# Substitutions in an antibody against an antibiotic biosynthesis monooxygenase

The target is an antibiotic biosynthesis monooxygenase from Actinomycetes. The site spans helices, strands and a loop, and mixes nonpolar with charged side chains.

Target sequence: MVTSYGRESRCSRGILMAIRHIITIQVAPGRAADFADAFKPLKAAAQQEEGCEQYDLFQNLDAPDTLLMLERWTSQALLDEHTHRERTTNAALIEALIALWAPGTTPKLERYED

Starting antibody Fv: VH: EVQLVQSGAEVKKPGSSVKVSCKASGGTLRPVGVSWVRQAPGQGLEWMGVIIPKLGVTNYAQKFQGRVTITADESTSTAYMELSSLRSEDTAVYYCARFIVVFADASHYYWGQGTLVTVSS VL: NFMLTQPHSVSESPGKTVTISCTRSSGSIDDYPVQWYQQRPGSAPTTVIYENSRRASGVPDRFSGSIDSSSNSASLTISGLKTEDEADYYCQSFDFDILVEVFGGGTKLTVL

Predicted starting complex, target first:
Amino acid sequence: MVTSYGRESRCSRGILMAIRHIITIQVAPGRAADFADAFKPLKAAAQQEEGCEQYDLFQNLDAPDTLLMLERWTSQALLDEHTHRERTTNAALIEALIALWAPGTTPKLERYED
Amino acid sequence: EVQLVQSGAEVKKPGSSVKVSCKASGGTLRPVGVSWVRQAPGQGLEWMGVIIPKLGVTNYAQKFQGRVTITADESTSTAYMELSSLRSEDTAVYYCARFIVVFADASHYYWGQGTLVTVSS
Amino acid sequence: NFMLTQPHSVSESPGKTVTISCTRSSGSIDDYPVQWYQQRPGSAPTTVIYENSRRASGVPDRFSGSIDSSSNSASLTISGLKTEDEADYYCQSFDFDILVEVFGGGTKLTVL
Repeated sequence: MVTSYGRESRCSRGILMAIRHIITIQVAPGRAADFADAFKPLKAAAQQEEGCEQYDLFQNLDAPDTLLMLERWTSQALLDEHTHRERTTNAALIEALIALWAPGTTPKLERYED
Repeated sequence: EVQLVQSGAEVKKPGSSVKVSCKASGGTLRPVGVSWVRQAPGQGLEWMGVIIPKLGVTNYAQKFQGRVTITADESTSTAYMELSSLRSEDTAVYYCARFIVVFADASHYYWGQGTLVTVSS
Repeated sequence: NFMLTQPHSVSESPGKTVTISCTRSSGSIDDYPVQWYQQRPGSAPTTVIYENSRRASGVPDRFSGSIDSSSNSASLTISGLKTEDEADYYCQSFDFDILVEVFGGGTKLTVL
């Protein structure tokens, strides 16, 4: 077992923890290939950002309009900077993806710390 | 930065309806949500509902289901909240708040100035 | 459905530090980003913290937000208190999966 000292973060600033995001996305019927194409420039941008360890898109073979996006970031701070770029410099790339979500749906996010 | 301007104060009789508008200016309407929140005198913030026009989604707090209708006109960057069957306890300041939809995240709110609705006989 | 619980009031002297808690009743505080709003009497709320710890534009760096998974809570910390900080403060989370927003009951901060 890690000492109580290590688990409780020996410094009050905390130890950097890798963050995993698993995002389940329903895309508009038949639009999964379009979504994958629109995802490519966002992936390229994210892969150049500090802290990005994974930024991948997967398709459910039994439900092809259901996609998973897997992200891994070395720290919450670097993930927060990525999220901020989605609102600012990468806003148009995000808008193109959101336009392809299935009507009446929003993605489901699962967050894990490593 | 986005500015939100709401319609003016209203005085209403019990049993009537009110429709409050919330117009965004100074920014673009990207995939945004508009939340409606009210505050009765001396009370906290009470969520009423939300609309995300680009996604065709609307949801209402259970308390207001059946009495509230939230709509939007993207061509004018304006959201509307209509509350029917007004009662004296509906006297409150009604706020709109706008957020930008960021992939699985809906967090930075900008608030309108508020609209006082007074329900009295 | 979950609730966010805040203390009804807090007070502290100018120049000191205050922390306002926001405890989630069920599920994990880590599920959704937590926002903090400041509301002065007679005014609309304004955002001071979003995404757990990010300060809104123009908010002094003496305002900070944090999350504590072990107590299932968020905190707003205001250091170097000024009389202008006297206001009501609300925490909020948005369950984006089902489009439901939850506000804390609000905390009245008095600077004595």

Heavy and light chain residues carry the prefixes H: and L:, target residues have none, and numbering is sequential along each chain. All structures and outcomes come from computational predictions of the interface, not from measurements. Each mutant is compared with its parent, the best design so far.

## F to M at H:103 and D to S at L:97

Problem: What follows from F to M at position H:103 with D to S at position L:97?

Solution: Predicted binding is improved, and this mutant becomes the parent. Methionine keeps the ring's contacts with M69, L97 and W101, gives up I23, I25 and F35, and adds a backbone hydrogen bond to E86. H:A104 now meets I23. Serine stays against K108 and gains a backbone hydrogen bond to T106. Neither substitution can be credited alone.

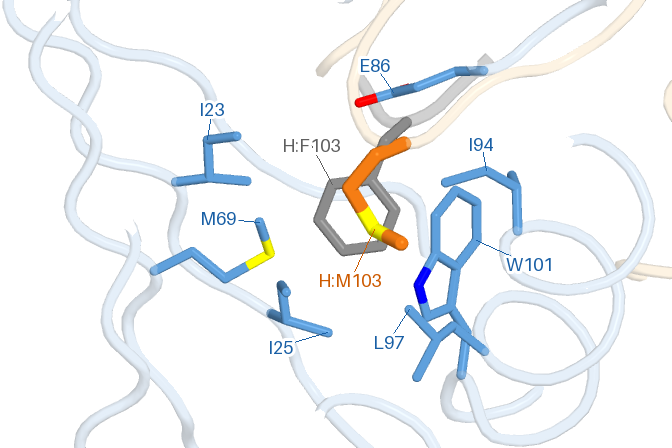
F to M at H:103 near I23, M69, E86 and W101, with the old side chain gray, the new one orange and target residues blue. Throughout, dashed lines are the polar contacts of just the one model drawn; the description keeps to bonds found in a majority of the models.

## A to F at H:104 and R to K at L:54

Problem: How does A to F at position H:104 fare with R to K at position L:54?

Solution: The mutant ranks far worse. Phenylalanine reaches beyond I23 to H21 and L109, but H:M103 loses its bond to E86 and H:V101 leaves I98. Lysine rests against D80 and H84 without arginine's salt bridge to E81 or hydrogen bond to H84. Either substitution could be responsible.

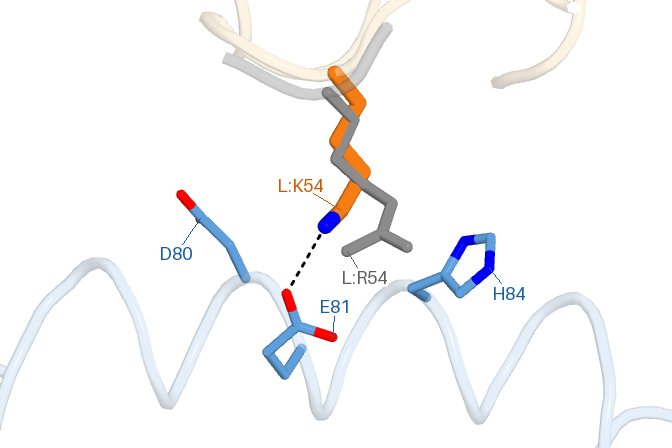
R to K at L:54, with D80, E81 and H84.

## L to W at H:55

Problem: What does L to W at position H:55, in CDR-H2, do?

Solution: Computed binding goes down. Tryptophan keeps W101 and adds I98, but the hydrogen bond between the H:55 and G104 backbones disappears. The larger ring may push the two loops out of alignment.

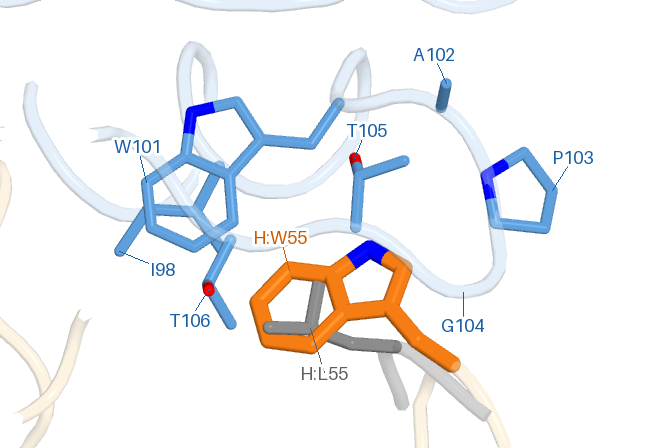
L to W at H:55, with I98, W101 and G104.

## Y to V at L:50 and S to R at L:97

Problem: What happens with Y to V at framework position L:50 plus S to R at position L:97?

Solution: Predicted binding is reduced. Valine cannot replace tyrosine's hydrogen bond to H84, and arginine loses serine's bond to T106 while lying against the similarly charged K108. These changes may together outweigh a new salt bridge between H:D105 and R87.

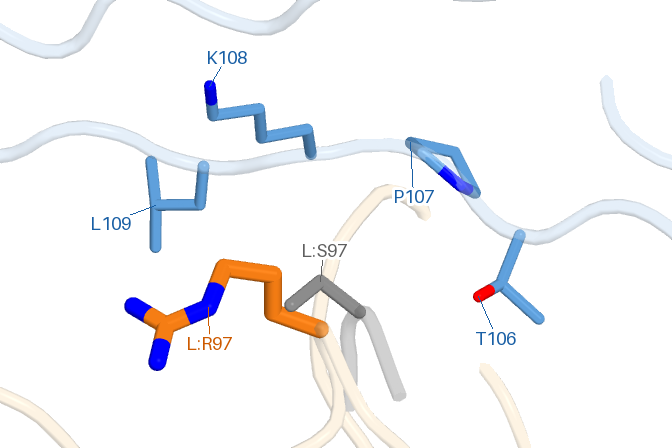
S to R at L:97, with T106 and K108.

## V to W at H:101 and S to L at L:97

Problem: How does V to W at position H:101 combine with S to L at position L:97?

Solution: The pair is computed to be strongly unfavorable. In the parent, valine touches I98 and W101, and serine bonds to T106. The mutant cannot be placed reliably on the target, so contacts offer no explanation.

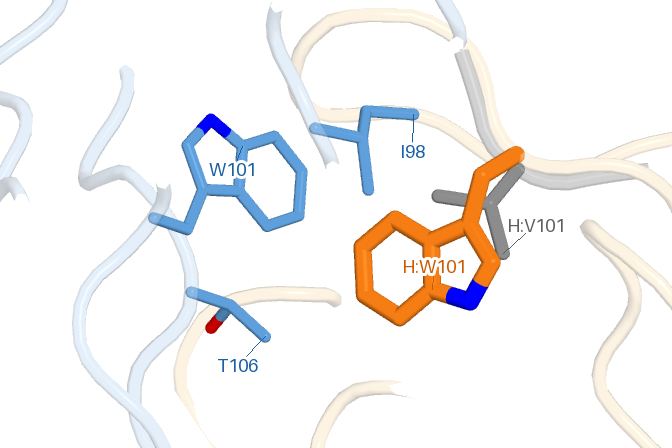
V to W at H:101, with I98, W101 and T106.

## M to K at H:103

Problem: What is the effect of M to K at position H:103, in CDR-H3?

Solution: The mutant is predicted to bind more weakly. Lysine forms salt bridges with E71 and E86 and a hydrogen bond to Y55, but abandons L97 and W101. The polar bonds probably do not repay the lost packing and the cost of taking a charge out of water.

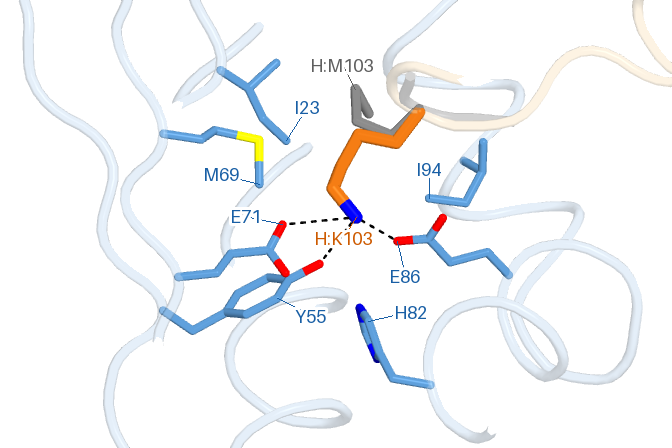
M to K at H:103, with Y55, M69, E71 and E86.

## S to E at H:107

Problem: Where does S to E at position H:107 rank?

Solution: It ranks worse. A salt bridge to R87 replaces serine's hydrogen bonds to that residue. Meanwhile H:M103 loses M69 and E86, and H:A104 loses I23, suggesting that accommodating glutamate shifts CDR-H3.

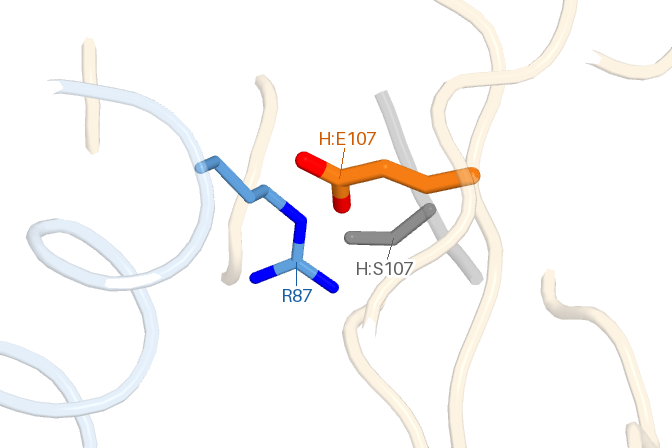
S to E at H:107, with R87.

## D to G at L:30

Problem: What comes of D to G at position L:30, in CDR-L1?

Solution: Computed binding goes up, and the substitution is carried forward. Aspartate forms a salt bridge with R111 but sits near the negative E113. Glycine holds R111 through a backbone hydrogen bond instead, and relief from the repulsion plausibly explains the gain.

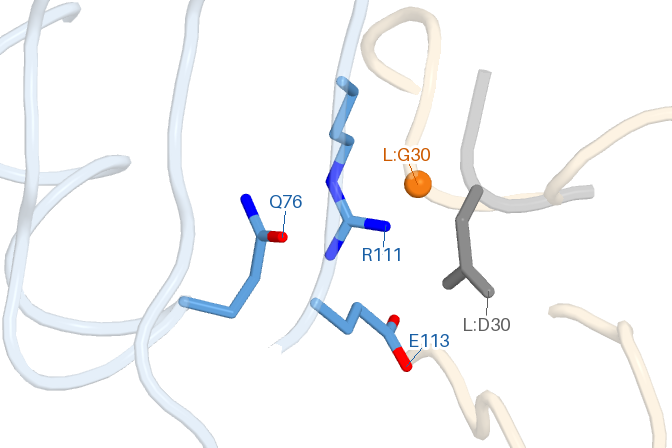
D to G at L:30, with R111 and E113.

## R to Y at L:54

Problem: How does R to Y at position L:54, in CDR-L2, compare?

Solution: Predicted binding is essentially unchanged, and the parent stays. Tyrosine gives up the E81 salt bridge and H84 hydrogen bond but lies against D80 and H84, while L:Y50 also settles against H84. Packing appears to offset the lost bonds.

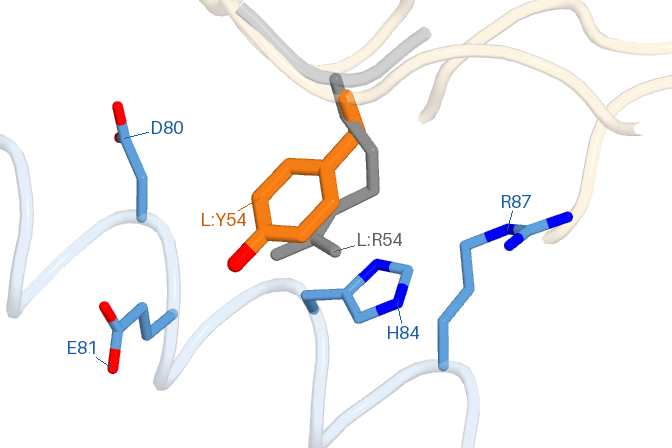
R to Y at L:54, with D80, E81 and H84.

## M to H at H:103

Problem: What results from M to H at position H:103?

Solution: Predicted binding is greatly reduced. Histidine keeps M69 and I94 and hydrogen bonds to E71 and E86, but loses L97 and W101. As with lysine, polar bonds seem a poor exchange for this nonpolar contact.

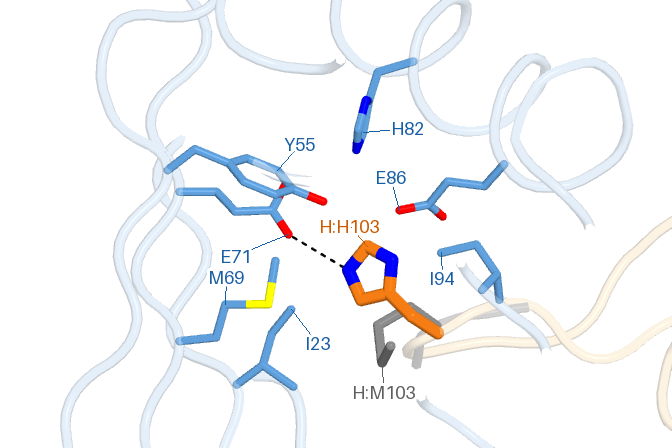
M to H at H:103, with M69, E71, E86 and I94.

## V to K at H:57

Problem: How does the design respond to V to K at position H:57, in CDR-H2?

Solution: It ranks far worse. Lysine touches G104 as valine does and adds a hydrogen bond to its backbone. The contacts do not account for the drop.

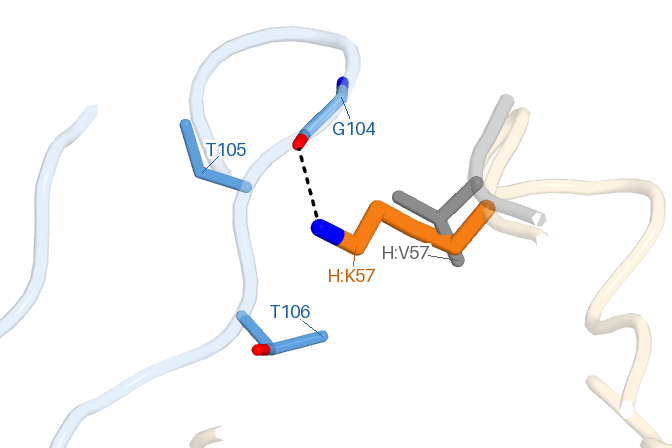
V to K at H:57, with G104, T105 and T106.

## D to R at H:105

Problem: What does D to R at position H:105, in CDR-H3, bring?

Solution: The mutant is predicted to bind much more tightly and becomes the parent. Aspartate only grazes T83. Arginine hydrogen bonds to it, lies along T83 and L109, and forms a salt bridge with E86, while L:N52 gains contact with D80. A long, positive side chain likely suits the acidic E86 better than a short, negative one.

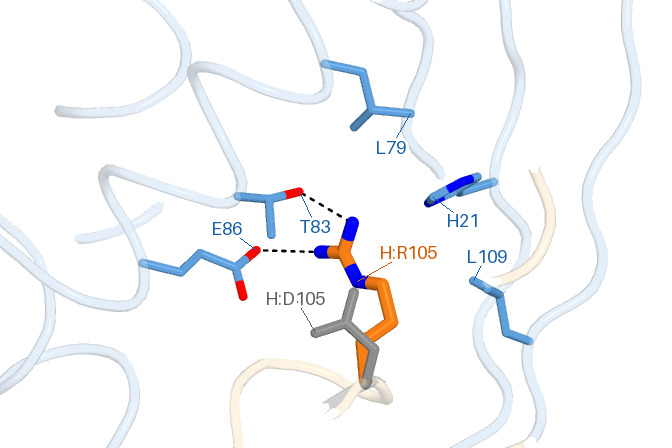
D to R at H:105, with T83, E86 and L109.

## L to F at L:99

Problem: How does L to F at position L:99, in CDR-L3, fare?

Solution: Computed binding goes down sharply. Both side chains touch T106, but L:F96 loses its backbone hydrogen bond there, H:V57 leaves G104 and H:A104 leaves I23. The ring may disturb how both chains sit.

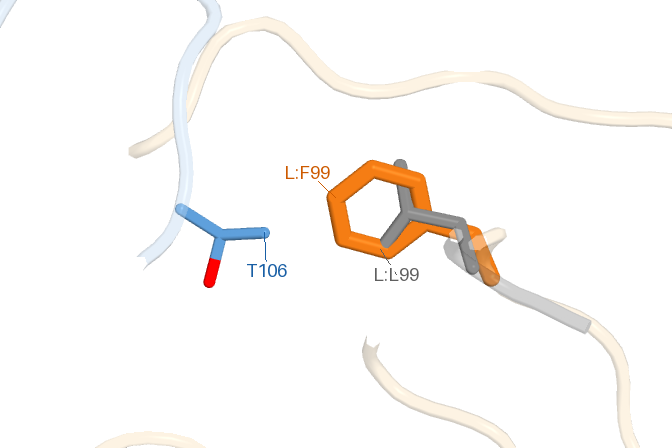
L to F at L:99, with T106.

## V to Y at H:57 and S to W at L:97

Problem: What follows from V to Y at position H:57 with S to W at position L:97?

Solution: The pair is computed to be highly unfavorable. Tyrosine extends past G104 to T105 and T106, and tryptophan meets W101, T106 and P107. However, serine's T106 bond and K108 contact vanish, as do the contacts of H:V101 with I98 and H:R105 with L109, and the bond from H:H108 to R87. Either ring may displace CDR-H3.

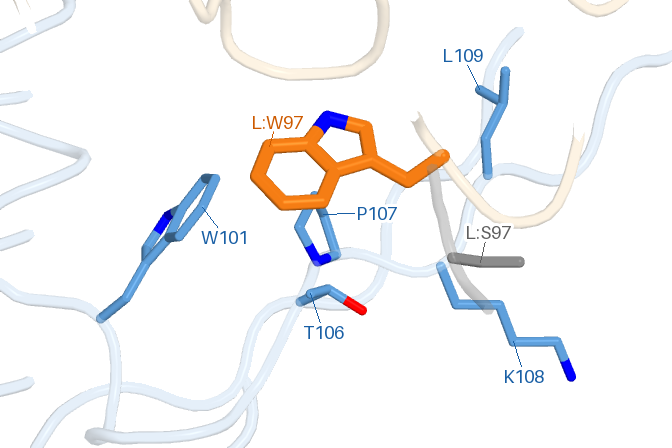
S to W at L:97, with W101, T106, P107 and K108.

## V to W at H:101 and D to W at L:31

Problem: Where does V to W at position H:101 with D to W at position L:31 rank?

Solution: It ranks worse. H:W101 keeps valine's partners, I98 and W101, and L:W31 covers L109, E110 and R111, a stretch aspartate hardly reaches. Yet H:M103 and H:H108 lose their hydrogen bonds to E86 and R87, respectively. Those losses may outweigh the new contacts, though the substitutions' effects cannot be separated.

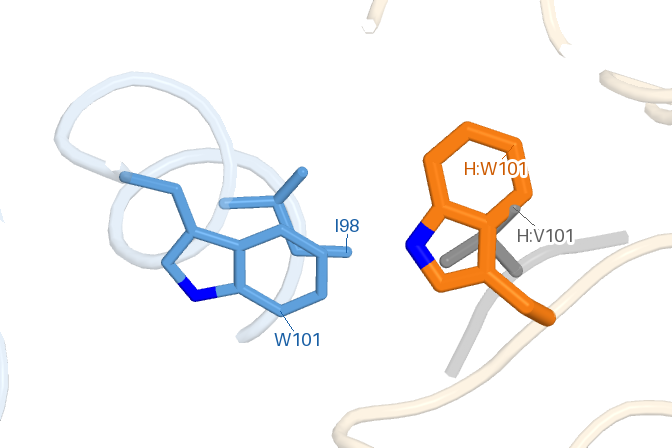
V to W at H:101, with the target's I98 and W101.

## The resulting design and the target's preferences

The best design is the mutant that adds D to R at H:105 to the earlier F to M at H:103, D to S at L:97 and D to G at L:30. It ranks far better than the start, and its interface is predicted with confidence.

Final sequence: VH: EVQLVQSGAEVKKPGSSVKVSCKASGGTLRPVGVSWVRQAPGQGLEWMGVIIPKLGVTNYAQKFQGRVTITADESTSTAYMELSSLRSEDTAVYYCARFIVVMARASHYYWGQGTLVTVSS VL: NFMLTQPHSVSESPGKTVTISCTRSSGSIGDYPVQWYQQRPGSAPTTVIYENSRRASGVPDRFSGSIDSSSNSASLTISGLKTEDEADYYCQSFDFSILVEVFGGGTKLTVL

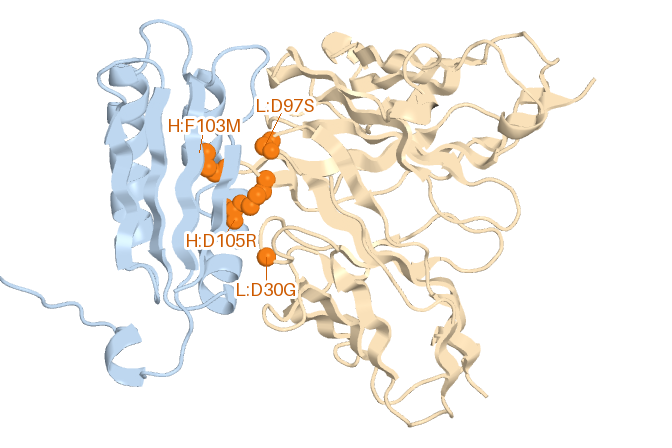
The final complex, with the target pale blue, the binder pale orange and side chains that differ from the start as orange spheres.

The predictions favor a CDR-H3 with a nonpolar center: H:M103 against M69, I94, L97 and W101, flanked by compact H:V101 and H:A104. Beside it, they favor a long, positive side chain at H:105 to reach E86, and glycine over aspartate at L:30, near E113.

Around this center, H:L55, L:F96 and L:S97 hold the target loop at G104 and T106 through backbone hydrogen bonds, while H:H108, L:Y50 and L:E51 provide polar partners for R87. Position L:54 accepts arginine or tyrosine.

The predictions disfavor lysine or histidine at H:103, lysine at H:57, glutamate at H:107, and the aromatic replacements tried at H:55 and L:99. In these models, a new contact often fails to pay when it costs existing backbone hydrogen bonds or CDR-H3 packing.